# A minibinder's interface with a sigma-70 family factor

The target is a sigma-70 family RNA polymerase sigma factor from Pseudomonadota.

Target sequence: MGQMLPIWDAPIAIVDDDTSVRDALSLLLKIEGFAPEAFADGESFLGWLQSSTPCCVILDLQLPGRSGLAVLRQLSDIHFAPPVFVISGQSDVAMAVEAMKLGALDFLEKPFSAGAMIERVREAALFYRRSATGHIDGLADFPGIELLTRRERDVLGQVAHGASNKEAGRRLGISPRTIEVHRARIMDKLGARNAADLMRIVLSNAPAPAMARQFVRAV

Starting binder: SPDDRRLAWLRRKAGHYFNLFMQAKVAGAGTREARRRIRRFFELTVSYARQFLPFREEVEPRRARAAQ

Predicted complex (target, then binder):
């Protein structure tokens, strides 16, 4: 590890109702140089999203009140682009499959190792950093970019940085409804079913995650 | 450097205690006292490791950002 790996500017969101799990994950991520933000429930996390953008989210499916699946569904509705890693128990395999359909990027089965979690977070932080430096603007590097209009590429750039329809519209000088239309066209042209699929396609020059292949095969 | 190697070792130890904590938490195994002890060792390892974290390197230094 002799590299000068930076403390990341964007936080890692942790959503888990178990105080001891939240604290342990937070401490683990802090010594790895990340900036965790922990939430006891889906509502506090979703409220925080009104003013903040994480580089990734660690989401427990088993939350009191608003379930982890309900949180994912709402994230899908607002076209949330940052990677969401679901954590689940063995009895929740069916829920983990549903979470992947709702746009979760990957899942870790409990009990998960520190190494497995750190690996996912590091990969997501690297994707976030590349997106912030304008890798989307060098769009010749992913399959299907030739299908996108210039305007669709502009919208894709905003989406990759976690912009809401309202924020993207403000930045590009068009209505949030027009952003939604562009997102739908981008999704259709690239064959993406949700924001997580979209990000996988855009960043497809990276090696395929072994856990995603493992999860699909196990289901 | 020696500090880098110590940090790497402490990170591995923190990871080990995190894994034990998660295993005990999920399985419900062991006494409440044993789980508390594992948690305490994890926290102490992290606390010591924090002394050796490298200086934070920001993508956009605050001085440069403020000048904009």
């Amino acid at each position: 590890m002799g590299q000068m790996l930076p403390i990341w500017d964007a936080p890692i969101a942790i959503v888990d109702d178990d105080t001891s799990v939240r604290d342990a994950l937070s401490l683990l991520l802090k010594i790895e140089g990340f900036a965790p933000e922990a939430f006891a429930d889906g509502e506090s996390f979703l409220g925080w999203l009104q003013s903040s953008t994480p580089c990734c989210v660690i989401l427990d499916l088993q939350l009191p009140g608003r379930s982890g699946l309900a949180v994912l569904r709402q994230l899908s509705d607002i076209h949330f682009a940052p990677p969401v890693f679901v954590i689940s128990g063995q009895s929740d395999v069916a829920m983990a499959v549903e979470a992947m359909k709702l746009g979760a990027l990957d899942f870790l089965e409990k009990p998960f190792s520190a190494g497995a979690m750190i690996e996912r977070v590091r990969e997501a932080a690297l994707f976030y950093r590349r997106s912030a430096t304008g890798h989307i603007d060098g769009l010749a590097d992913f399959p299907g970019i030739e299908l996108l209009t210039r305007r669709e590429r502009d919208v894709l750039g905003q989406v990759a940085h976690g912009a809401s329809n309202k924020e993207a519209g403000r930045r590009l000088g068009i209505s949030p409804r027009t952003i939604e239309v562009h997102r739908a066209r981008i999704m259709d042209k690239l064959g993406a079913r949700n924001a997580a699929d979209l990000m996988r396609i855009v960043l497809s020059n990276a090696p395929a995650p072994a856990m995603a292949r493992q999860f699909v095969r196990a289901v | 450097s020696p500090d880098d190697r110590r940090l790497a070792w402490l990170r591995r130890k923190a990871g080990h205690y995190f894994n034990l904590f998660m295993q005990a938490k999920v399985a419900g195994a062991g006494t409440r006292e044993a789980r508390r002890r594992i948690r305490r060792f994890f926290e102490l390892t992290v606390s010591y490791a924090r002394q050796f974290l490298p200086f934070r390197e920001e993508v956009e230094p605050r001085r440069a950002r403020a000048a904009q």

Every structure and outcome here comes from computation rather than measurement.

## Helix 1 and the arginines of helix 2

Binder Met22 rests against target Pro111 and Phe112. Is it correct to expect the Met22 to Ile variant to outperform the starting design?

Prediction: No, it underperforms. Ile keeps Pro111 but loses Phe112, the pose shifts, and binder Lys25 loses its hydrogen bond to target Ser20. A side chain branching so near the backbone probably fits this loop poorly.

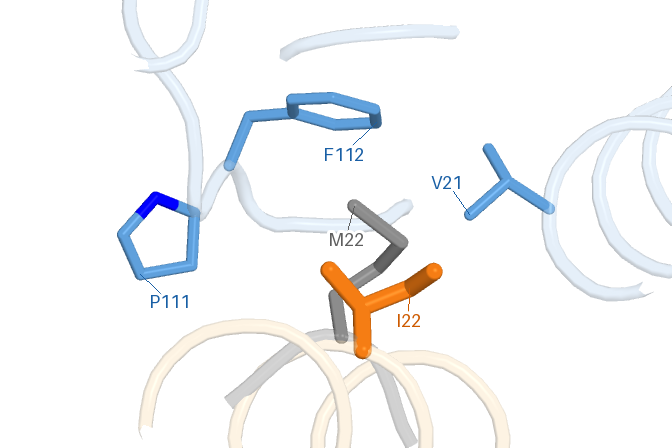
Met22 to Ile beside target Val21, Pro111 and Phe112, with the old side chain gray, the new one orange and target residues blue. Here and below, any dashes link polar atoms that lie close in one sampled model; a bond that most other predictions lack is treated as absent in the text.

Binder Phe21 lies against Ser20 and Ala24 on a target helix. Is the Phe21 to Trp variant expected to bind less or more avidly than the running best?

Prediction: Far more avidly, and it becomes the running best. Trp keeps both contacts and adds target Val21, so its larger ring plausibly covers more nonpolar surface. In the shifted pose, binder Arg39 hydrogen-bonds to the target's Ser20 backbone and binder Ala49 meets target Ile31.

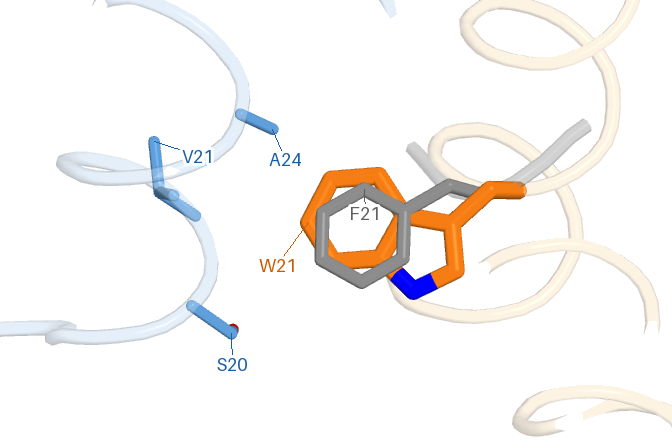
Phe21 to Trp beside target Ser20, Val21 and Ala24.

Besides making that bond, binder Arg39 touches target Ser20 and Ala24. Does the Arg39 to Tyr variant bind more tightly in the model?

Prediction: No, about as tightly. The pose moves, and Tyr bonds to the backbone of target Ala24 while leaving Ser20. One hydrogen bond may simply substitute for another.

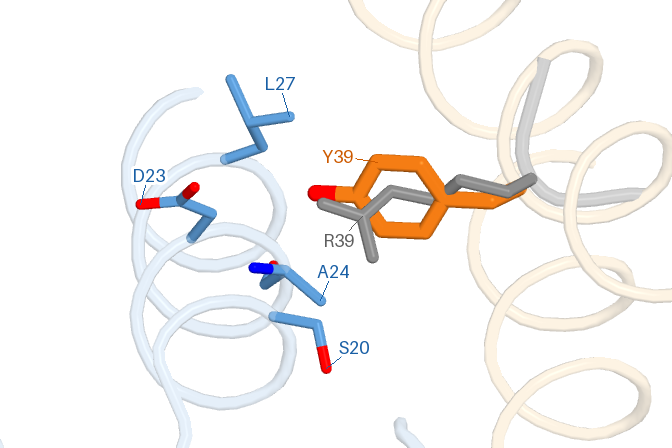
Arg39 to Tyr with target Ser20, Asp23, Ala24 and Leu27.

Binder Met22 now contacts target Val21, Pro111 and Phe112. Is Met22 to Leu an upgrade?

Prediction: No, more of a sidegrade. Leu gives up Val21 but, unlike Ile, retains Phe112, which suggests that Phe112 matters more.

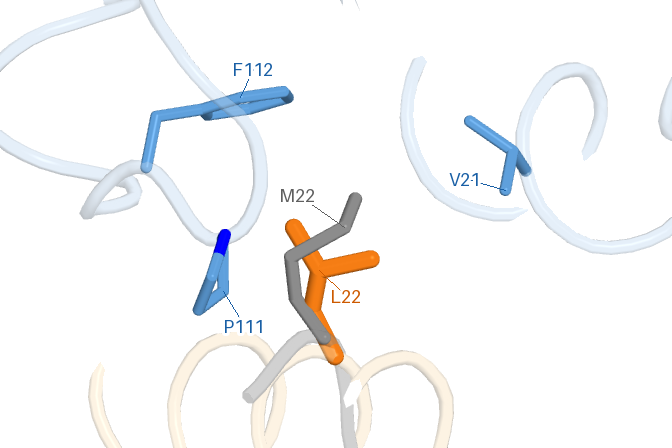
Met22 to Leu with target Val21, Pro111 and Phe112.

Binder Arg50 sits near target Lys30, another positive charge. How does Arg50 to Thr change predicted binding?

Prediction: It leaves binding about as is. The pose shifts and Thr grazes target Ile31. Removing the charge brings no clear benefit, so any repulsion is probably mild.

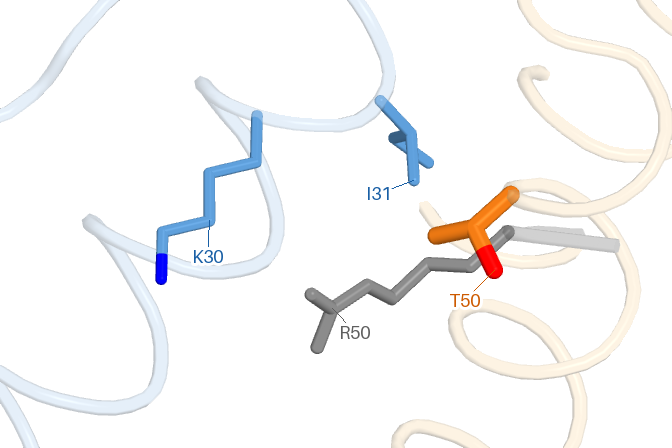
Arg50 to Thr near target Lys30 and Ile31.

## Contacts along both helices

Binder Gly15, in helix 1, only brushes target Ala114. Is the Gly15 to Asp variant expected to be a better binder than the running best?

Prediction: No, a far poorer one. Asp presses against Ala114 and the pose shifts, costing binder Arg11 and Lys25 their hydrogen bonds to target Ile31 and Ser20. A likely cause is the cost of stripping water from a carboxylate in nonpolar surroundings.

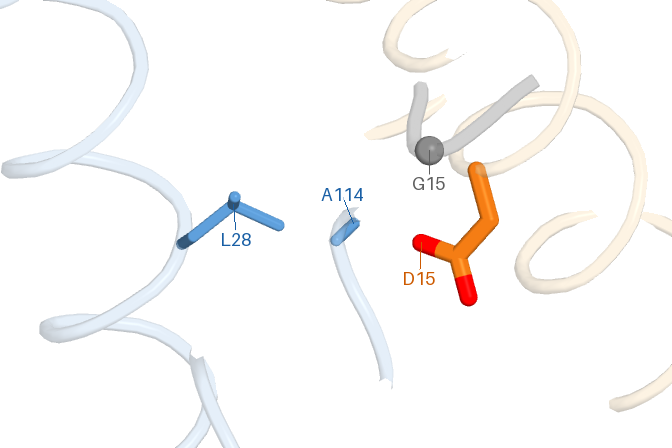
Gly15 to Asp beside target Leu28 and Ala114.

Binder Phe42, in helix 2, covers target Ala24, Leu27 and Leu28. Is it correct to expect Phe42 to Met to outperform the running best?

Prediction: No, it underperforms by a wide margin. Met retains only Ala24, and in the altered pose binder Lys25 and Arg39 lose their hydrogen bonds to target Ser20. A flexible chain seems a poor substitute for a flat ring here.

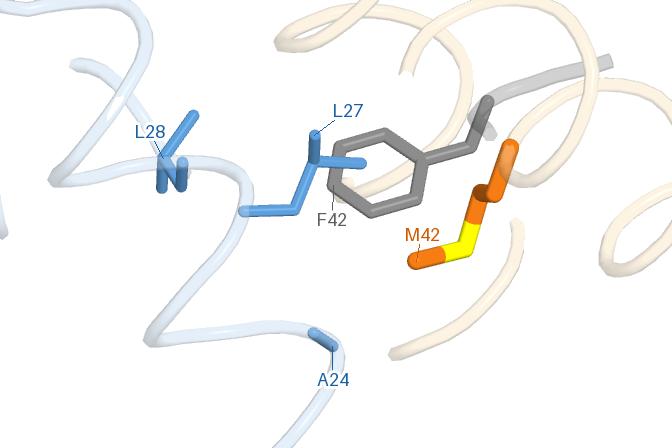
Phe42 to Met with target Ala24, Leu27 and Leu28.

Binder Arg56, late in helix 2, hydrogen-bonds to the backbone of target Gly33. Is the Arg56 to Trp variant modelled to bind less or more avidly?

Prediction: About equally avidly. Trp loses that bond and meets target Met4 in a shifted pose. New nonpolar contacts, including binder Phe52 with target Ile31, may offset the lost polar ones.

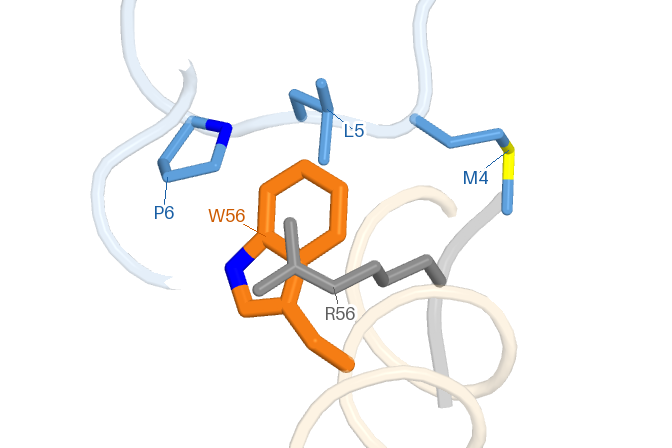
Arg56 to Trp near target Met4, Leu5 and Pro6, with the old binder laid onto the new pose.

Binder Glu43, in helix 2, scarcely reaches target Leu27. Is the Glu43 to Arg variant predicted to bind more tightly?

Prediction: No, less tightly. Arg lies against Leu27 and forms a salt bridge with target Asp23. Binder Arg39 also pairs with Asp23 but loses its bond to target Ser20, so the neighbouring arginines may be competing for one partner.

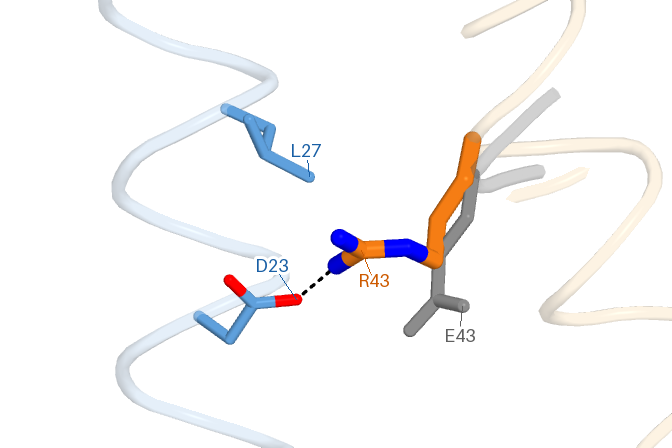
Glu43 to Arg beside target Asp23 and Leu27.

## Helix 1 beside target Pro111 through Ala114

Binder Asn19 touches target Ser113 and hydrogen-bonds to the backbone of target Ala114. Is Asn19 to Thr an upgrade?

Prediction: No, a large downgrade. Both contacts survive, so they do not explain the drop. The pose shifts, however, and binder Arg11 and Arg39 lose their bonds to the target backbone. Thr's branching may sit awkwardly in the helix.

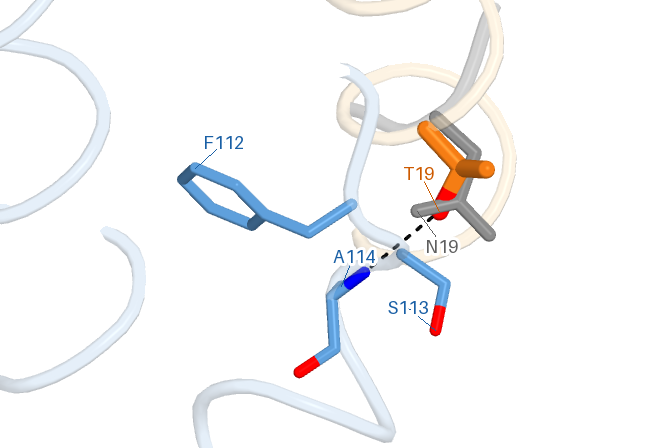
Asn19 to Thr with target Phe112, Ser113 and Ala114.

Binder Gln23 leans on target Pro111. What does Gln23 to Ile do to predicted binding?

Prediction: It leaves binding essentially unchanged. Ile touches the same proline, suggesting that a more hydrophobic side chain adds little here.

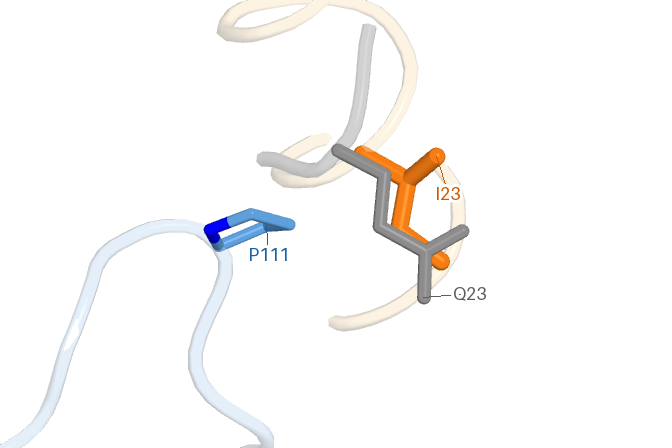
Gln23 to Ile beside target Pro111.

Binder Asn19 still engages target Ser113 and Ala114. Is the Asn19 to Leu variant expected to be the better binder?

Prediction: No, a poorer one. Leu only skims target Phe112 and Ser113. Its side chain cannot hydrogen-bond, and losing the link to Ala114 probably contributes.

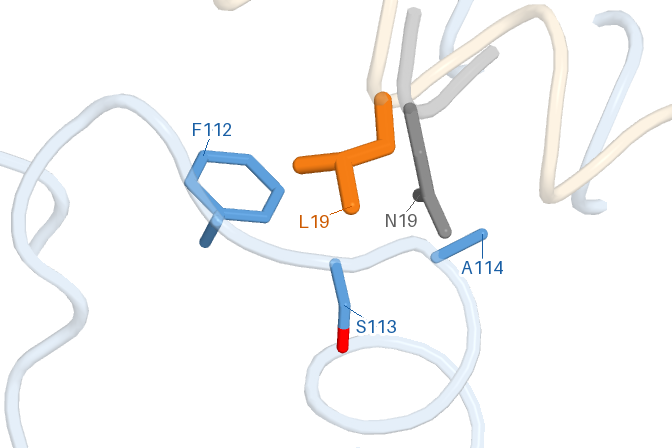
Asn19 to Leu with target Phe112, Ser113 and Ala114.

## The ends of helix 2

Binder Pro54 makes no consistent contact with the target. Is it correct to expect Pro54 to Ala to outperform the running best?

Prediction: Yes, it outperforms, and Ala54 joins Trp21 in the running best. Ala makes no steady contact either, so the effect is presumably indirect, perhaps through a more regular helix without proline. In the new pose, binder Phe18, Phe42 and Ala49 gain target Ser113, Ser20 and Leu27 respectively, although binder Arg11 and Lys25 lose hydrogen bonds.

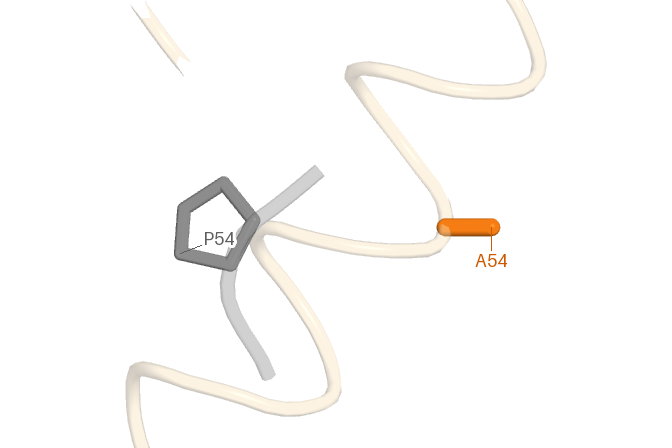
Pro54 to Ala, with the old binder laid onto the new pose and no target residue close enough to draw.

Binder Arg32, early in helix 2, also lacks a lasting target contact. Is Arg32 to Pro an upgrade?

Prediction: No, a sidegrade. Pro gains no contact, and it may be harmless because helices often tolerate proline near their start.

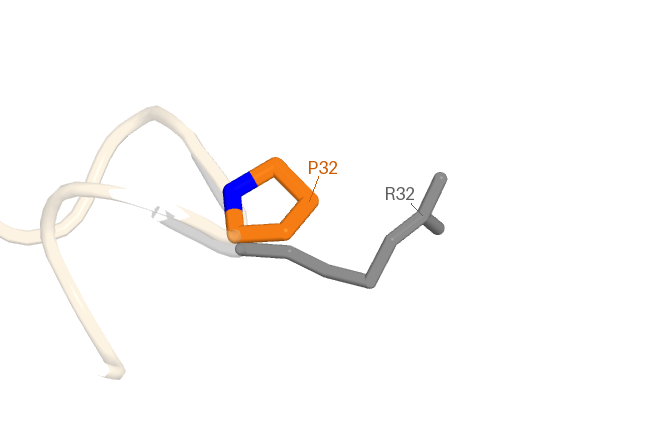
Arg32 to Pro, with no target residue close enough to draw.

Binder Leu53 nestles against target Lys30 and Ile31. How does Leu53 to Tyr change modelled binding?

Prediction: It erodes binding. Tyr keeps both partners, reaches target Leu27 and hydrogen-bonds to its backbone. These added contacts do not explain the decline.

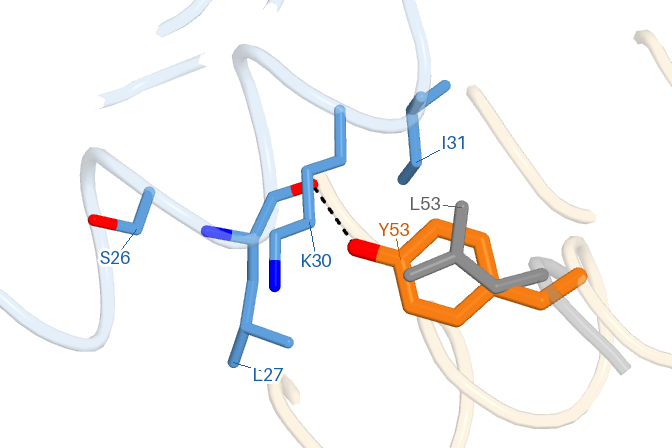
Leu53 to Tyr with target Ser26, Leu27, Lys30 and Ile31.

## Positions facing target Ala114 and Ser20

In the running best, binder Asn19 retains its contact with target Ser113 and its bond to target Ala114. Is the Asn19 to Ser variant predicted to be a better binder?

Prediction: No, they are on par. Ser preserves both interactions. Taken with the earlier Thr and Leu variants, this suggests a preference for a small polar side chain without branching next to the backbone.

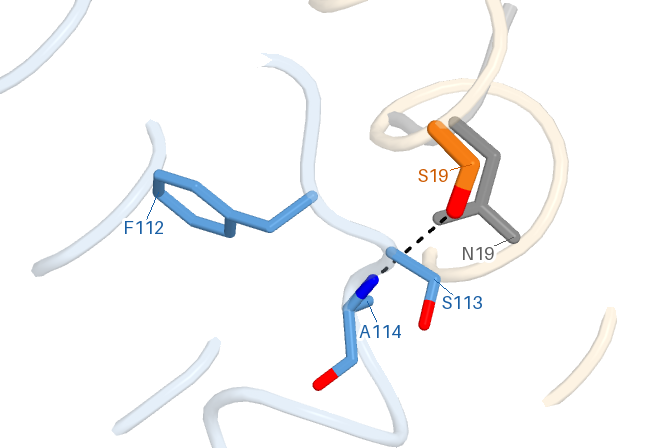
Asn19 to Ser with target Phe112, Ser113 and Ala114.

Binder Gly15 still makes only glancing contact with target Ala114. Is it correct to expect Gly15 to Leu to outperform the running best?

Prediction: No, performance is on par. Leu contacts target Ala114 and Ile118, while binder Phe18 loses target Ser113. There appears to be room here, which points to charge as Asp's problem, although that variant predates the Ala54 replacement.

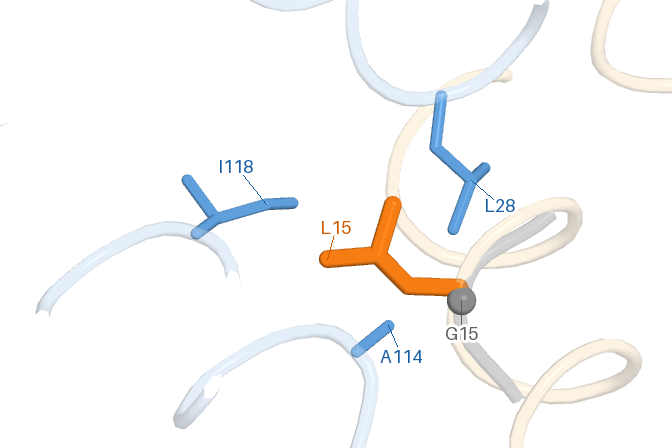
Gly15 to Leu beside target Leu28, Ala114 and Ile118.

Binder Phe42 now touches only target Ser20. Is the Phe42 to His variant expected to bind less or more avidly?

Prediction: About equally avidly. His keeps the contact and adds a hydrogen bond to the Ser20 backbone. Unlike Met, tried in the earlier pose, it preserves a flat ring, which may be enough.

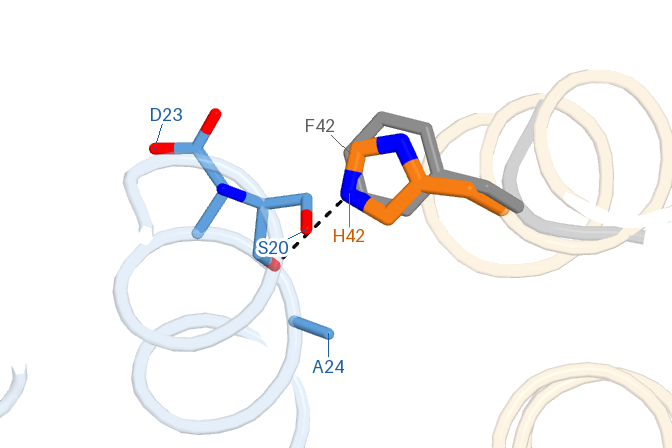
Phe42 to His with target Ser20, Asp23 and Ala24.

## The whole interface

The best design carries two replacements, Phe21 to Trp and Pro54 to Ala. It is predicted to bind far better than the starting design, with a confidently modelled interface.

Final binder: SPDDRRLAWLRRKAGHYFNLWMQAKVAGAGTREARRRIRRFFELTVSYARQFLAFREEVEPRRARAAQ

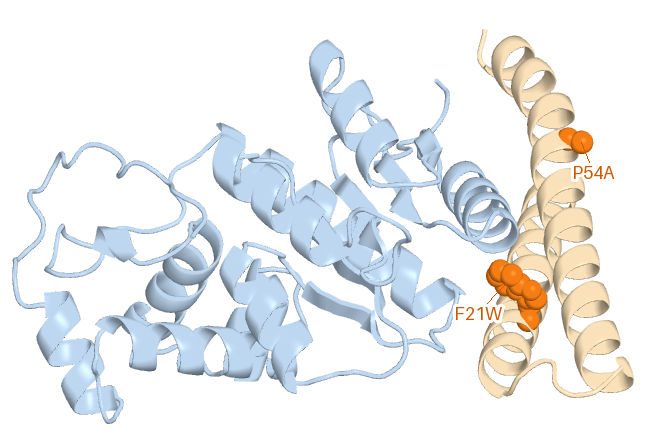
The final complex, with the target pale blue, the binder pale orange, and binder Trp21 and Ala54 as orange spheres.

The predictions favor a largely nonpolar binder face. In helix 1, aromatic Phe18 spans the target surface from Ala24, Leu25 and Leu28 to Phe112 and Ala114, though no variant tests it. Position 21 prefers the larger ring of Trp, and position 22 suits Met or Leu, which reach target Phe112. At position 19, Asn or Ser supplies a hydrogen bond to the target's Ala114 backbone. Binder Arg11 and Lys25, also untested, pair with target Glu32 and Asp18.

In helix 2, the predictions favor a ring at position 42 and Ala over Pro at 54, while hydrophobic Val46, Ala49, Phe52 and Leu53 cover target Leu27 and Ile31.

The binder residues they disfavor are Asp15, Thr19, Leu19, Ile22, Met42, Arg43 and Tyr53. The last two show that an extra salt bridge or hydrogen bond does not by itself improve predicted binding to this target.